Engineer: The starting design is an antibody Fv: VH: EVQLVQSGAEVKKPGSSVKVSCKASGGSFRKSSISWVRQAPGQGLEWMGGIYIKYDFLNYAQKFQGRVTITADESTSTAYMELSSLRSEDTAVYYCARSKHGVVGPFESWGQGTLVTVSS VL: NFMLTQPHSVSESPGKTVTISCTRSSGSKFRSRVYWYQQRPGSAPTTVIYRYSKRPSGVPDRFSGSIDSSSNSASLTISGLKTEDEADYYCQSVDMSTFAVVFGGGTKLTVL
Its target is glycine cleavage system H protein: MSYVPDNLKYTESHEWIEILDNGNIRVGITEHAQSALGDIVFVELPEEESYAAGDDCGVVESVKTASDIYAPISGTIVAVNDALEDSPELINESPYDDGWIFEMEIEDEDDLEDLLSSDEYKNSIEEDQDEDEDE

Predicted starting complex, target first:
């Protein structure tokens, strides 16, 4: 079972969310997601603009595949992790810390209630493994 | 501004090979991808393959697998496409196209095109 | 793999509006990875729309793009048509699992 910090929120598309002191959120992809993708070679960082929840705002490219990054809630992206332009492997090495991807000003704080807890996310990735019928 | 300048037009016989060059200026050559797209007379655009230069990461269209070789030379900021076993159906304008970030991004810059004519 | 289908040609009068469709065959639905290119006769293509709806710097705001998830299609809309808009238009997307680039067949726009 992949490491899933208890202090974060999650999405079914494998983004993690940290609620910051100023009310903004910080977003990246989980240990589970980076492991499934493999070695990451490129990150298309989001443009700093407004997004609706579920909009794709960036891309992670690995040696195997590319995957969209989705805005977890509606808001405006106000910062991106520029280190990923030269060091995309930070997502593999440190997904919950140096591998953060963007920060967002959120539109409605009540939307945070729609995010998954760590336990709900753990259940989500266990259900995906059961559907693959690979034990 | 990124500019792509391609080598000149070529006339080839069936069965031979052609190698087209694409010299980039501006931007980071290493942190970009170069794709090759051809267009036969009166026809649409057809992707042949591409390279993400930093990692030498190659992708070829299935139709051209085995006949096309894409390379890049970082010291000269030049990408190359070589197409072998030429046929008359290979008569086309060959474009190079660049994406500054990855292989799934848009082609932000295009070369001027290189006409390759295959005739006996 | 998937295919992108465009009408072969469209025509409309100056000052009017035209919409060019790009329909993805069965499989994964369109999201944002749709790009549009304009190609004037004798010239290389240029980008007019990226990420289905965004315009590069220098592209007039009368060019717009959209996606309709229910029909799995993208559209390029050109309002206030000018004779200089007469060109071939291509949509393009990418297969995220194989990195294969896919172009639509192209649409010849005639401004009558």
């Amino acid at each position: 079972m992949s490491y899933v910090p208890d202090n974060l929120k999650y999405t079914e598309s494998h983004e993690w969310i940290e609620i910051l002191d100023n009310g903004n959120i910080r977003v990246g992809i989980t240990e589970h997601a980076q492991s499934a993708l493999g070695d990451i070679v490129f990150v298309e960082l989001p443009e700093e603009e407004s997004y609706a929840a579920g909009d794709d705002c960036g891309v992670v490219e690995s040696v195997k595949t590319a995957s969209d990054i989705y805005a977890p809630i509606s808001g405006t992206i106000v910062a991106v992790n520029d280190a990923l332009e030269d060091s995309p492997e930070l997502i593999n090495e440190s997904p919950y810390d140096d591998g953060w991807i963007f920060e967002m000003e959120i539109e409605d704080e009540d939307d945070l209630e729609d995010l998954l807890s760590s336990d709900e996310y753990k259940n989500s990735i266990e259900e995906d493994q059961d559907e693959d019928e690979d034990e | 501004e990124v500019q792509l300048v391609q080598s000149g037009a070529e006339v080839k016989k069936p069965g031979s090979s052609v190698k087209v060059s694409c010299k980039a200026s501006g931007g980071s050559f290493r942190k970009s991808s170069i794709s090759w797209v051809r267009q036969a007379p009166g026809q649409g655009l057809e992707w042949m393959g591409g390279i993400y230069i930093k990692y030498d990461f190659l992708n070829y269209a299935q139709k051209f697998q085995g006949r096309v070789t894409i390379t890049a030379d970082e010291s000269t900021s030049t990408a190359y496409m070589e197409l072998s076993s030429l046929r008359s159906e290979d008569t086309a304008v060959y474009y190079c196209a660049r994406s500054k970030h990855g292989v799934v991004g848009p082609f932000e810059s295009w070369g001027q095109g290189t006409l390759v004519t295959v005739s006996s | 793999n998937f295919m992108l289908t465009q009408p072969h040609s469209v025509s409309e009068s100056p000052g009017k509006t035209v919409t060019i469709s790009c329909t993805r065959s069965s499989g994964s639905k369109f999201r944002s990875r749709v790009y549009w290119y304009q190609q004037r006769p004798g010239s290389a293509p240029t980008t007019v729309i990226y990420r289905y709806s965004k315009r590069p710097s220098g592209v007039p705001d009368r060019f717009s793009g959209s996606i309709d998830s229910s029909s799995n299609s993208a559209s390029l809309t050109i309002s206030g048509l000018k004779t200089e808009d007469e060109a071939d238009y291509y949509c393009q997307s990418v297969d995220m699992s194989t990195f294969a680039v896919v172009f639509g067949g192209g649409t010849k726009l005639t401004v009558l």
How does it sit?

Analyst: All structures and binding outcomes here are model predictions, so experiments might disagree. Numbering is sequential along each chain; binder residues are marked heavy or light, and unmarked ones are the target's.

Heavy Val103 and heavy Val104 make backbone hydrogen bonds to Glu61, on a target strand. Heavy Tyr55, heavy Phe57 and heavy Val104 cover Val41, Val63 and Val59 respectively. Light Arg33 forms salt bridges with Glu44 and Asp68, and light Arg51 with Glu44 and Asp56.

Engineer: Will heavy p.His101Gly/heavy p.Val104Ala/light p.Met96Tyr let the binder engage more strongly?

Analyst: No, less strongly, by prediction. The shortened heavy side chains give up packing against Phe42, Val59 and Glu61, while light Tyr96 loses backbone bonds to Thr65 and Ala66. The pose shifts, plausibly because less hydrophobic surface is buried. The start remains the current lead.

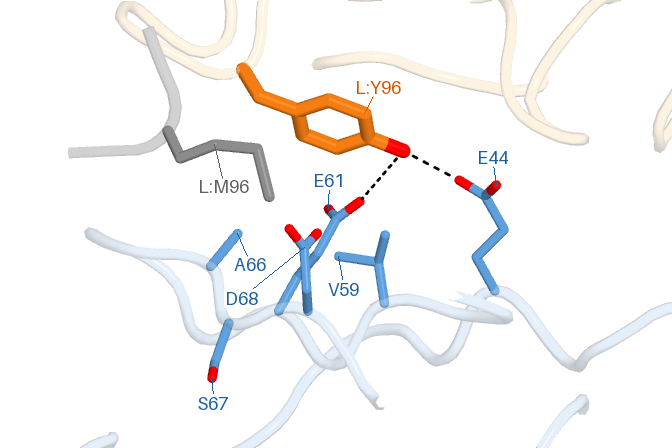
Light p.Met96Tyr, with the old side chain gray, the new orange, and target residues including Ala66 and Ser67 blue. These views use one predicted model apiece and draw its polar contacts as dashes; the text counts only contacts that most of the models share.

Engineer: Which way does heavy p.Tyr55Val/light p.Arg31Tyr/light p.Tyr50Arg shift affinity?

Analyst: Downward; predicted affinity drops sharply. Heavy Tyr55 covers Val41, light Arg31 contacts Gly54 and Tyr70, and light Tyr50, in the framework, hydrogen-bonds to Glu47. The variant cannot be placed reliably, so its contacts offer no explanation.

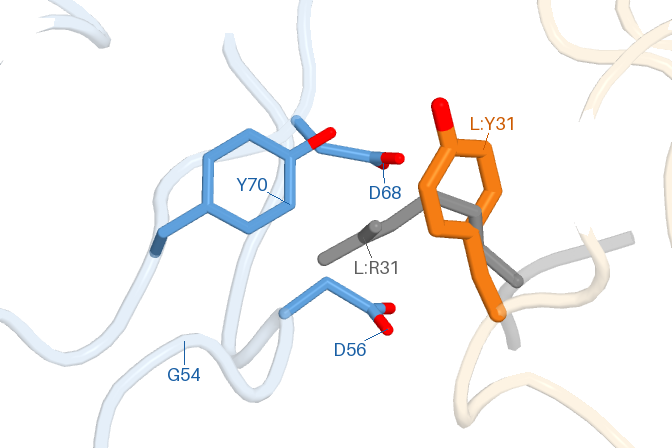
Light p.Arg31Tyr near target Gly54, Asp56 and Tyr70.

Engineer: True or false: heavy p.Tyr52Phe/heavy p.Val103Asn/heavy p.Val104Tyr strengthens binding.

Analyst: False; modelled binding gets far weaker, with no dependable pose. Heavy Tyr52 only grazes Val41 and Phe42, whereas both CDR-H3 valines hold Glu61. Tyrosine may be too bulky at heavy 104, though the trial cannot isolate that.

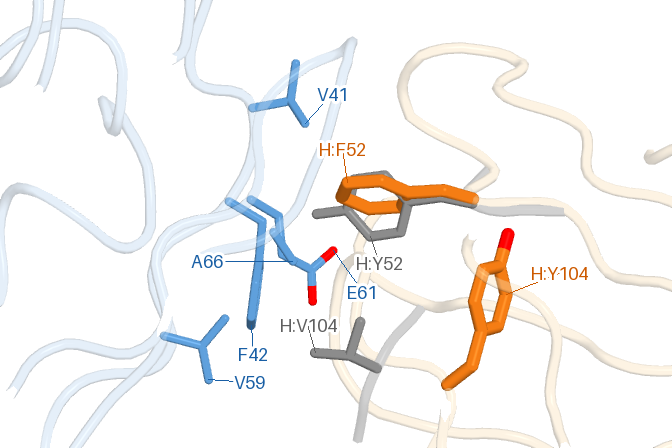
Heavy p.Val104Tyr/heavy p.Tyr52Phe overlaid on the earlier pose, near target Val41, Phe42 and Glu61.

Engineer: Characterise the outcome of heavy p.Gly102Val/light p.Ser32Tyr/light p.Arg51Asn.

Analyst: Greatly impaired binding is predicted, and placement becomes uncertain. Heavy Gly102 makes little contact, but light Ser32 hydrogen-bonds to Asp56 and light Arg51 bridges Glu44 and Asp56. Removing a positive charge between those acids may be costly.

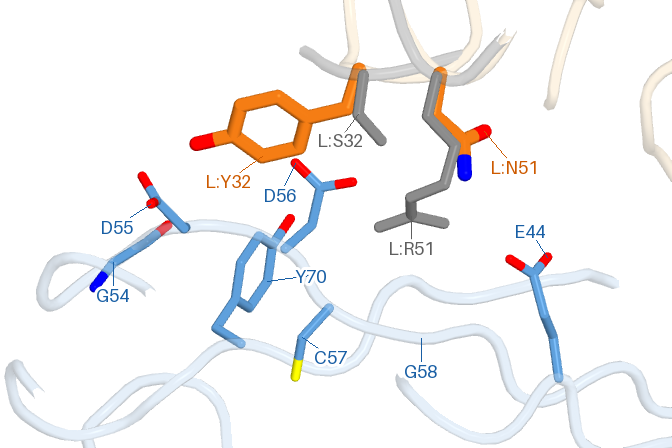
Light p.Ser32Tyr/light p.Arg51Asn overlaid on the earlier pose, near target Glu44 and Asp56.

Engineer: Does heavy p.His101Gly/heavy p.Gly102Leu/light p.Lys54Asn raise, lower or preserve binding?

Analyst: It raises predicted binding, and this becomes the current lead. Heavy Leu102 adds a backbone hydrogen bond to Glu61, heavy Tyr52 settles against Val41, and heavy Lys31 switches its salt bridge from Asp86 to Glu89. These gains apparently outweigh losses that include heavy His101's packing on Phe42 and light Lys54's bridge to Glu49. Moving the glycine may help CDR-H3 fit the strand.

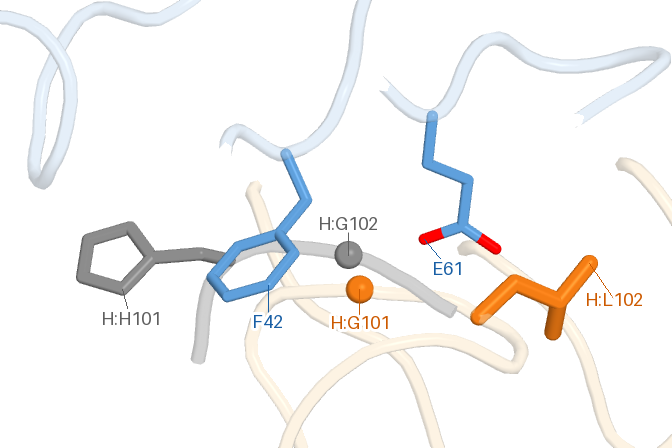
Heavy p.His101Gly/heavy p.Gly102Leu near target Phe42 and Glu61, with the old binder overlaid on the new pose.

Engineer: Will heavy p.Tyr55Thr/heavy p.Phe57Leu/light p.Tyr35His make it engage more strongly?

Analyst: No, far less strongly in the model, which finds no convincing pose. The two CDR-H2 rings together cover Asp39, Val41 and Val63, and light Tyr35 hydrogen-bonds to Glu44. Smaller replacements may not reach these partners.

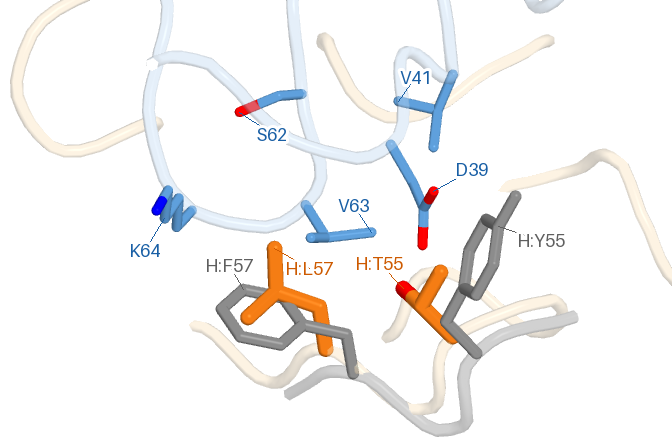
Heavy p.Tyr55Thr/heavy p.Phe57Leu overlaid on the earlier pose, near target Asp39, Val41 and Val63.

Engineer: Predict the affinity shift for heavy p.Tyr55Lys/heavy p.Gly105Gln/light p.Arg31Thr.

Analyst: Steeply downward, as computed, with the pose unresolved. Lysine may cover the target valines poorly compared with heavy Tyr55, and glutamine could crowd heavy 105, beside Phe42 and Glu44. The light Arg31 side chain resting on Asp56 also goes, so the cause stays open.

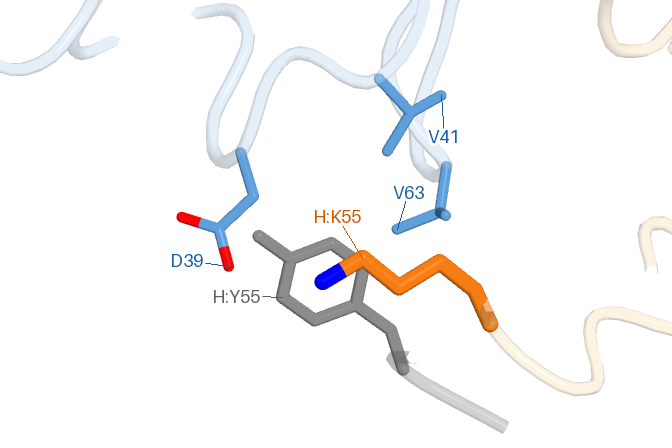
Heavy p.Tyr55Lys near target Asp39, Val41 and Val63.

Engineer: True or false: heavy p.Lys100Glu/heavy p.Val104Ala/light p.Asn54Lys strengthens binding.

Analyst: False; predicted binding gets weaker. Heavy 100 still meets Phe42 and light Lys54 regains Glu49, but heavy Ala104 loses valine's contacts with Phe42, Glu44, Val59 and Glu61, and the binder moves. A restored salt bridge seemingly cannot replace that packing.

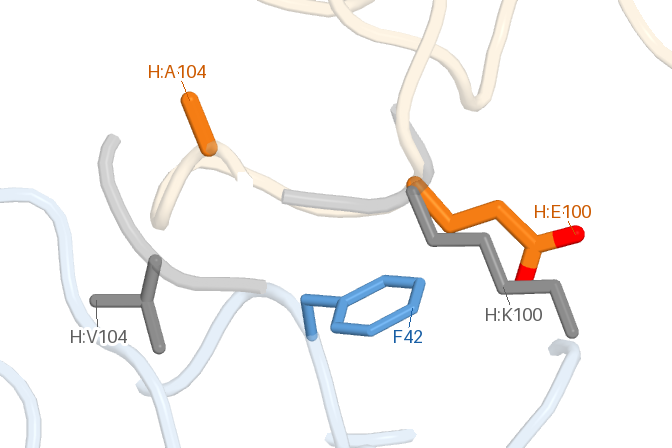
Heavy p.Val104Ala/heavy p.Lys100Glu near target Phe42, with the old binder overlaid on the new pose.

Engineer: Characterise the outcome of light p.Arg31Gly/light p.Ser32Arg/light p.Met96Phe.

Analyst: Improved binding is predicted, and all three mutations join the current lead. Light Gly31 largely releases Asp56, but light Arg32, replacing a serine that only brushes Glu44, bridges Asp55 and Asp56 and lies against Tyr51. The CDR-L1 charge seems better placed there. Light Phe96 keeps methionine's packing on Val59, Ala66 and Ser67 and adds Asp68, while light Arg51 gains bonds to Asp56. No single mutation can take the credit.

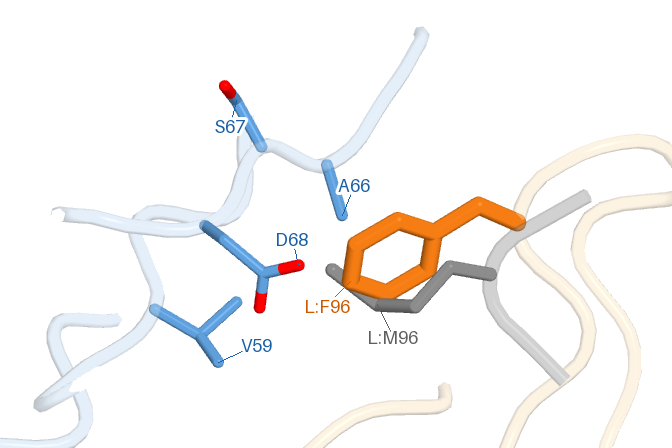
Light p.Met96Phe near target Val59, Ala66, Ser67 and Asp68.

Engineer: Does heavy p.Val103Leu/heavy p.Val104Ser/light p.Phe99Lys raise, lower or preserve binding?

Analyst: It lowers modelled binding greatly. Heavy Leu103 keeps its backbone bond, and heavy Ser104 hydrogen-bonds to Glu61 but leaves Glu44 and Val59. Light Lys99 trades packing on Glu61 and Thr65 for a bond to the Lys64 backbone. Polar contacts appear poor substitutes for nonpolar cover here.

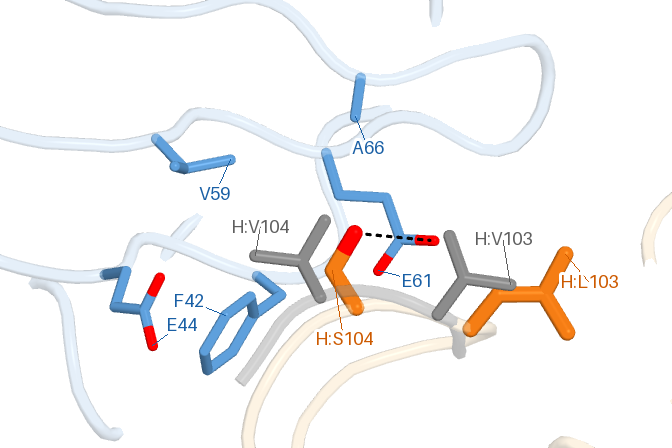
Heavy p.Val104Ser/heavy p.Val103Leu near target Phe42, Val59 and Glu61.

Engineer: Will heavy p.Val103Leu/heavy p.Val104Ala/light p.Asn54Lys strengthen engagement?

Analyst: No, it is expected to be far weaker. Heavy Leu103 adds packing on Glu61 and Ala66, and light Lys54 reaches Glu49, yet heavy Ala104 holds nothing steadily and the pose changes. Extra bulk next door apparently cannot stand in for that valine.

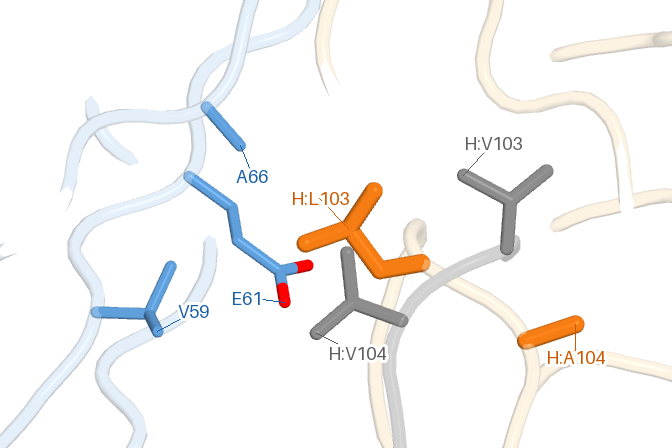
Heavy p.Val104Ala/heavy p.Val103Leu near target Val59, Glu61 and Ala66, with the old binder overlaid on the new pose.

Engineer: Which way does heavy p.Tyr55Val/heavy p.Lys100Val/heavy p.Val103His move affinity?

Analyst: Far downward, by prediction. Heavy Val55 retains Val41 but loses Asp39 and Val63, probably for lack of reach. Heavy Val100 keeps Phe42 and heavy His103 adds contacts with Glu61, but the binder repositions and heavy Val104 leaves Phe42.

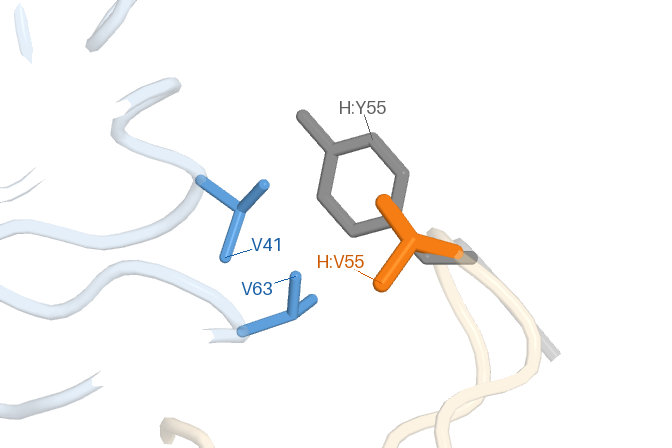
Heavy p.Tyr55Val near target Val41 and Val63, with the old binder overlaid on the new pose.

Engineer: True or false: heavy p.Tyr52Leu/heavy p.Phe57Met/light p.Arg51Met strengthens binding.

Analyst: False; computed binding is much weaker, without a trustworthy pose. The heavy mutations remove rings from Val41 and Val63. Methionine at light 51 cannot form arginine's salt bridges to Glu44 and Asp56. Either loss could matter.

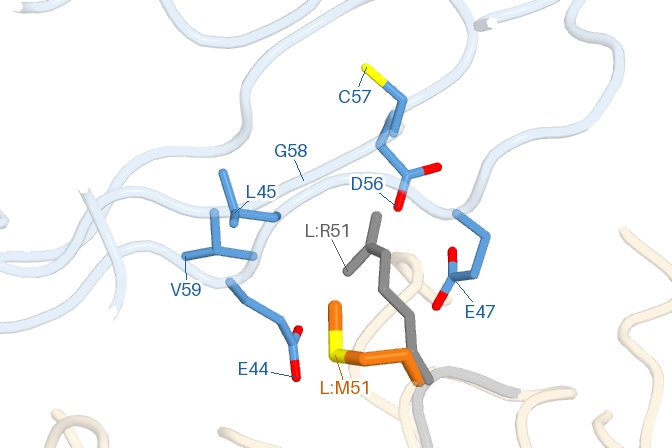
Light p.Arg51Met overlaid on the earlier pose, near target Glu44, Asp56 and Cys57.

Engineer: Characterise the outcome of heavy p.Lys31Arg/light p.Gly31Tyr/light p.Arg32Ala.

Analyst: Severely impaired binding is predicted, in an altered pose. Light Ala32 abandons Tyr51, Asp55 and Asp56, and light Tyr31 finds no lasting partner. Heavy Arg31 merely skims Asp86 and Glu89, where lysine bonds to both. Lost charge pairing is a likely cause.

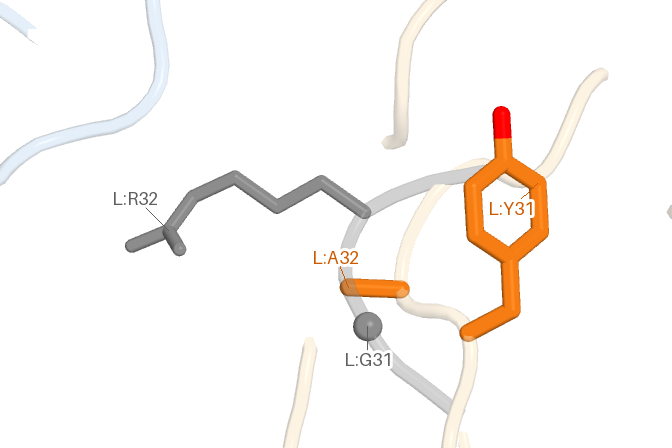
Light p.Arg32Ala/light p.Gly31Tyr, with the old binder overlaid on the new pose and no target residue close enough to draw.

Engineer: Which design is best overall?

Analyst: The one carrying heavy p.His101Gly/heavy p.Gly102Leu/light p.Arg31Gly/light p.Ser32Arg/light p.Lys54Asn/light p.Met96Phe. It is predicted to bind far better than the start, with a confidently modelled interface: VH: EVQLVQSGAEVKKPGSSVKVSCKASGGSFRKSSISWVRQAPGQGLEWMGGIYIKYDFLNYAQKFQGRVTITADESTSTAYMELSSLRSEDTAVYYCARSKGLVVGPFESWGQGTLVTVSS VL: NFMLTQPHSVSESPGKTVTISCTRSSGSKFGRRVYWYQQRPGSAPTTVIYRYSNRPSGVPDRFSGSIDSSSNSASLTISGLKTEDEADYYCQSVDFSTFAVVFGGGTKLTVL

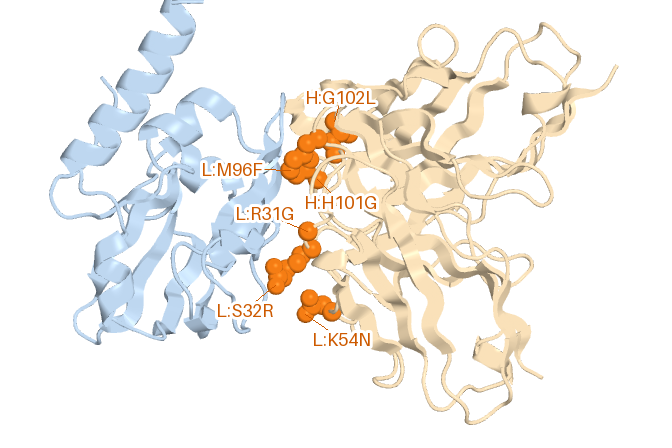
The final complex, with the target pale blue, the binder pale orange and side chains differing from the start as orange spheres.

Engineer: What does this target want from a binder?

Analyst: The predictions favor nonpolar packing flanked by positive charges. That means backbone bonds from heavy 102 and 103 to Glu61, a compact valine at heavy 104 against Phe42 and Val59, aromatics at heavy 52, 55 and 57 over Val41 and Val63, and phenylalanines at light 96 and 99 along Thr65 to Asp68. Arginines at light 32, 33 and 51 meet Glu44, Asp55, Asp56 and Asp68, while heavy Lys31 pairs with Glu89.

They disfavor smaller, polar or bulky replacements for heavy Val104, losing the heavy Tyr55 ring, and neutralising light Arg32 or light Arg51. Since every trial combines mutations, each preference remains an inference.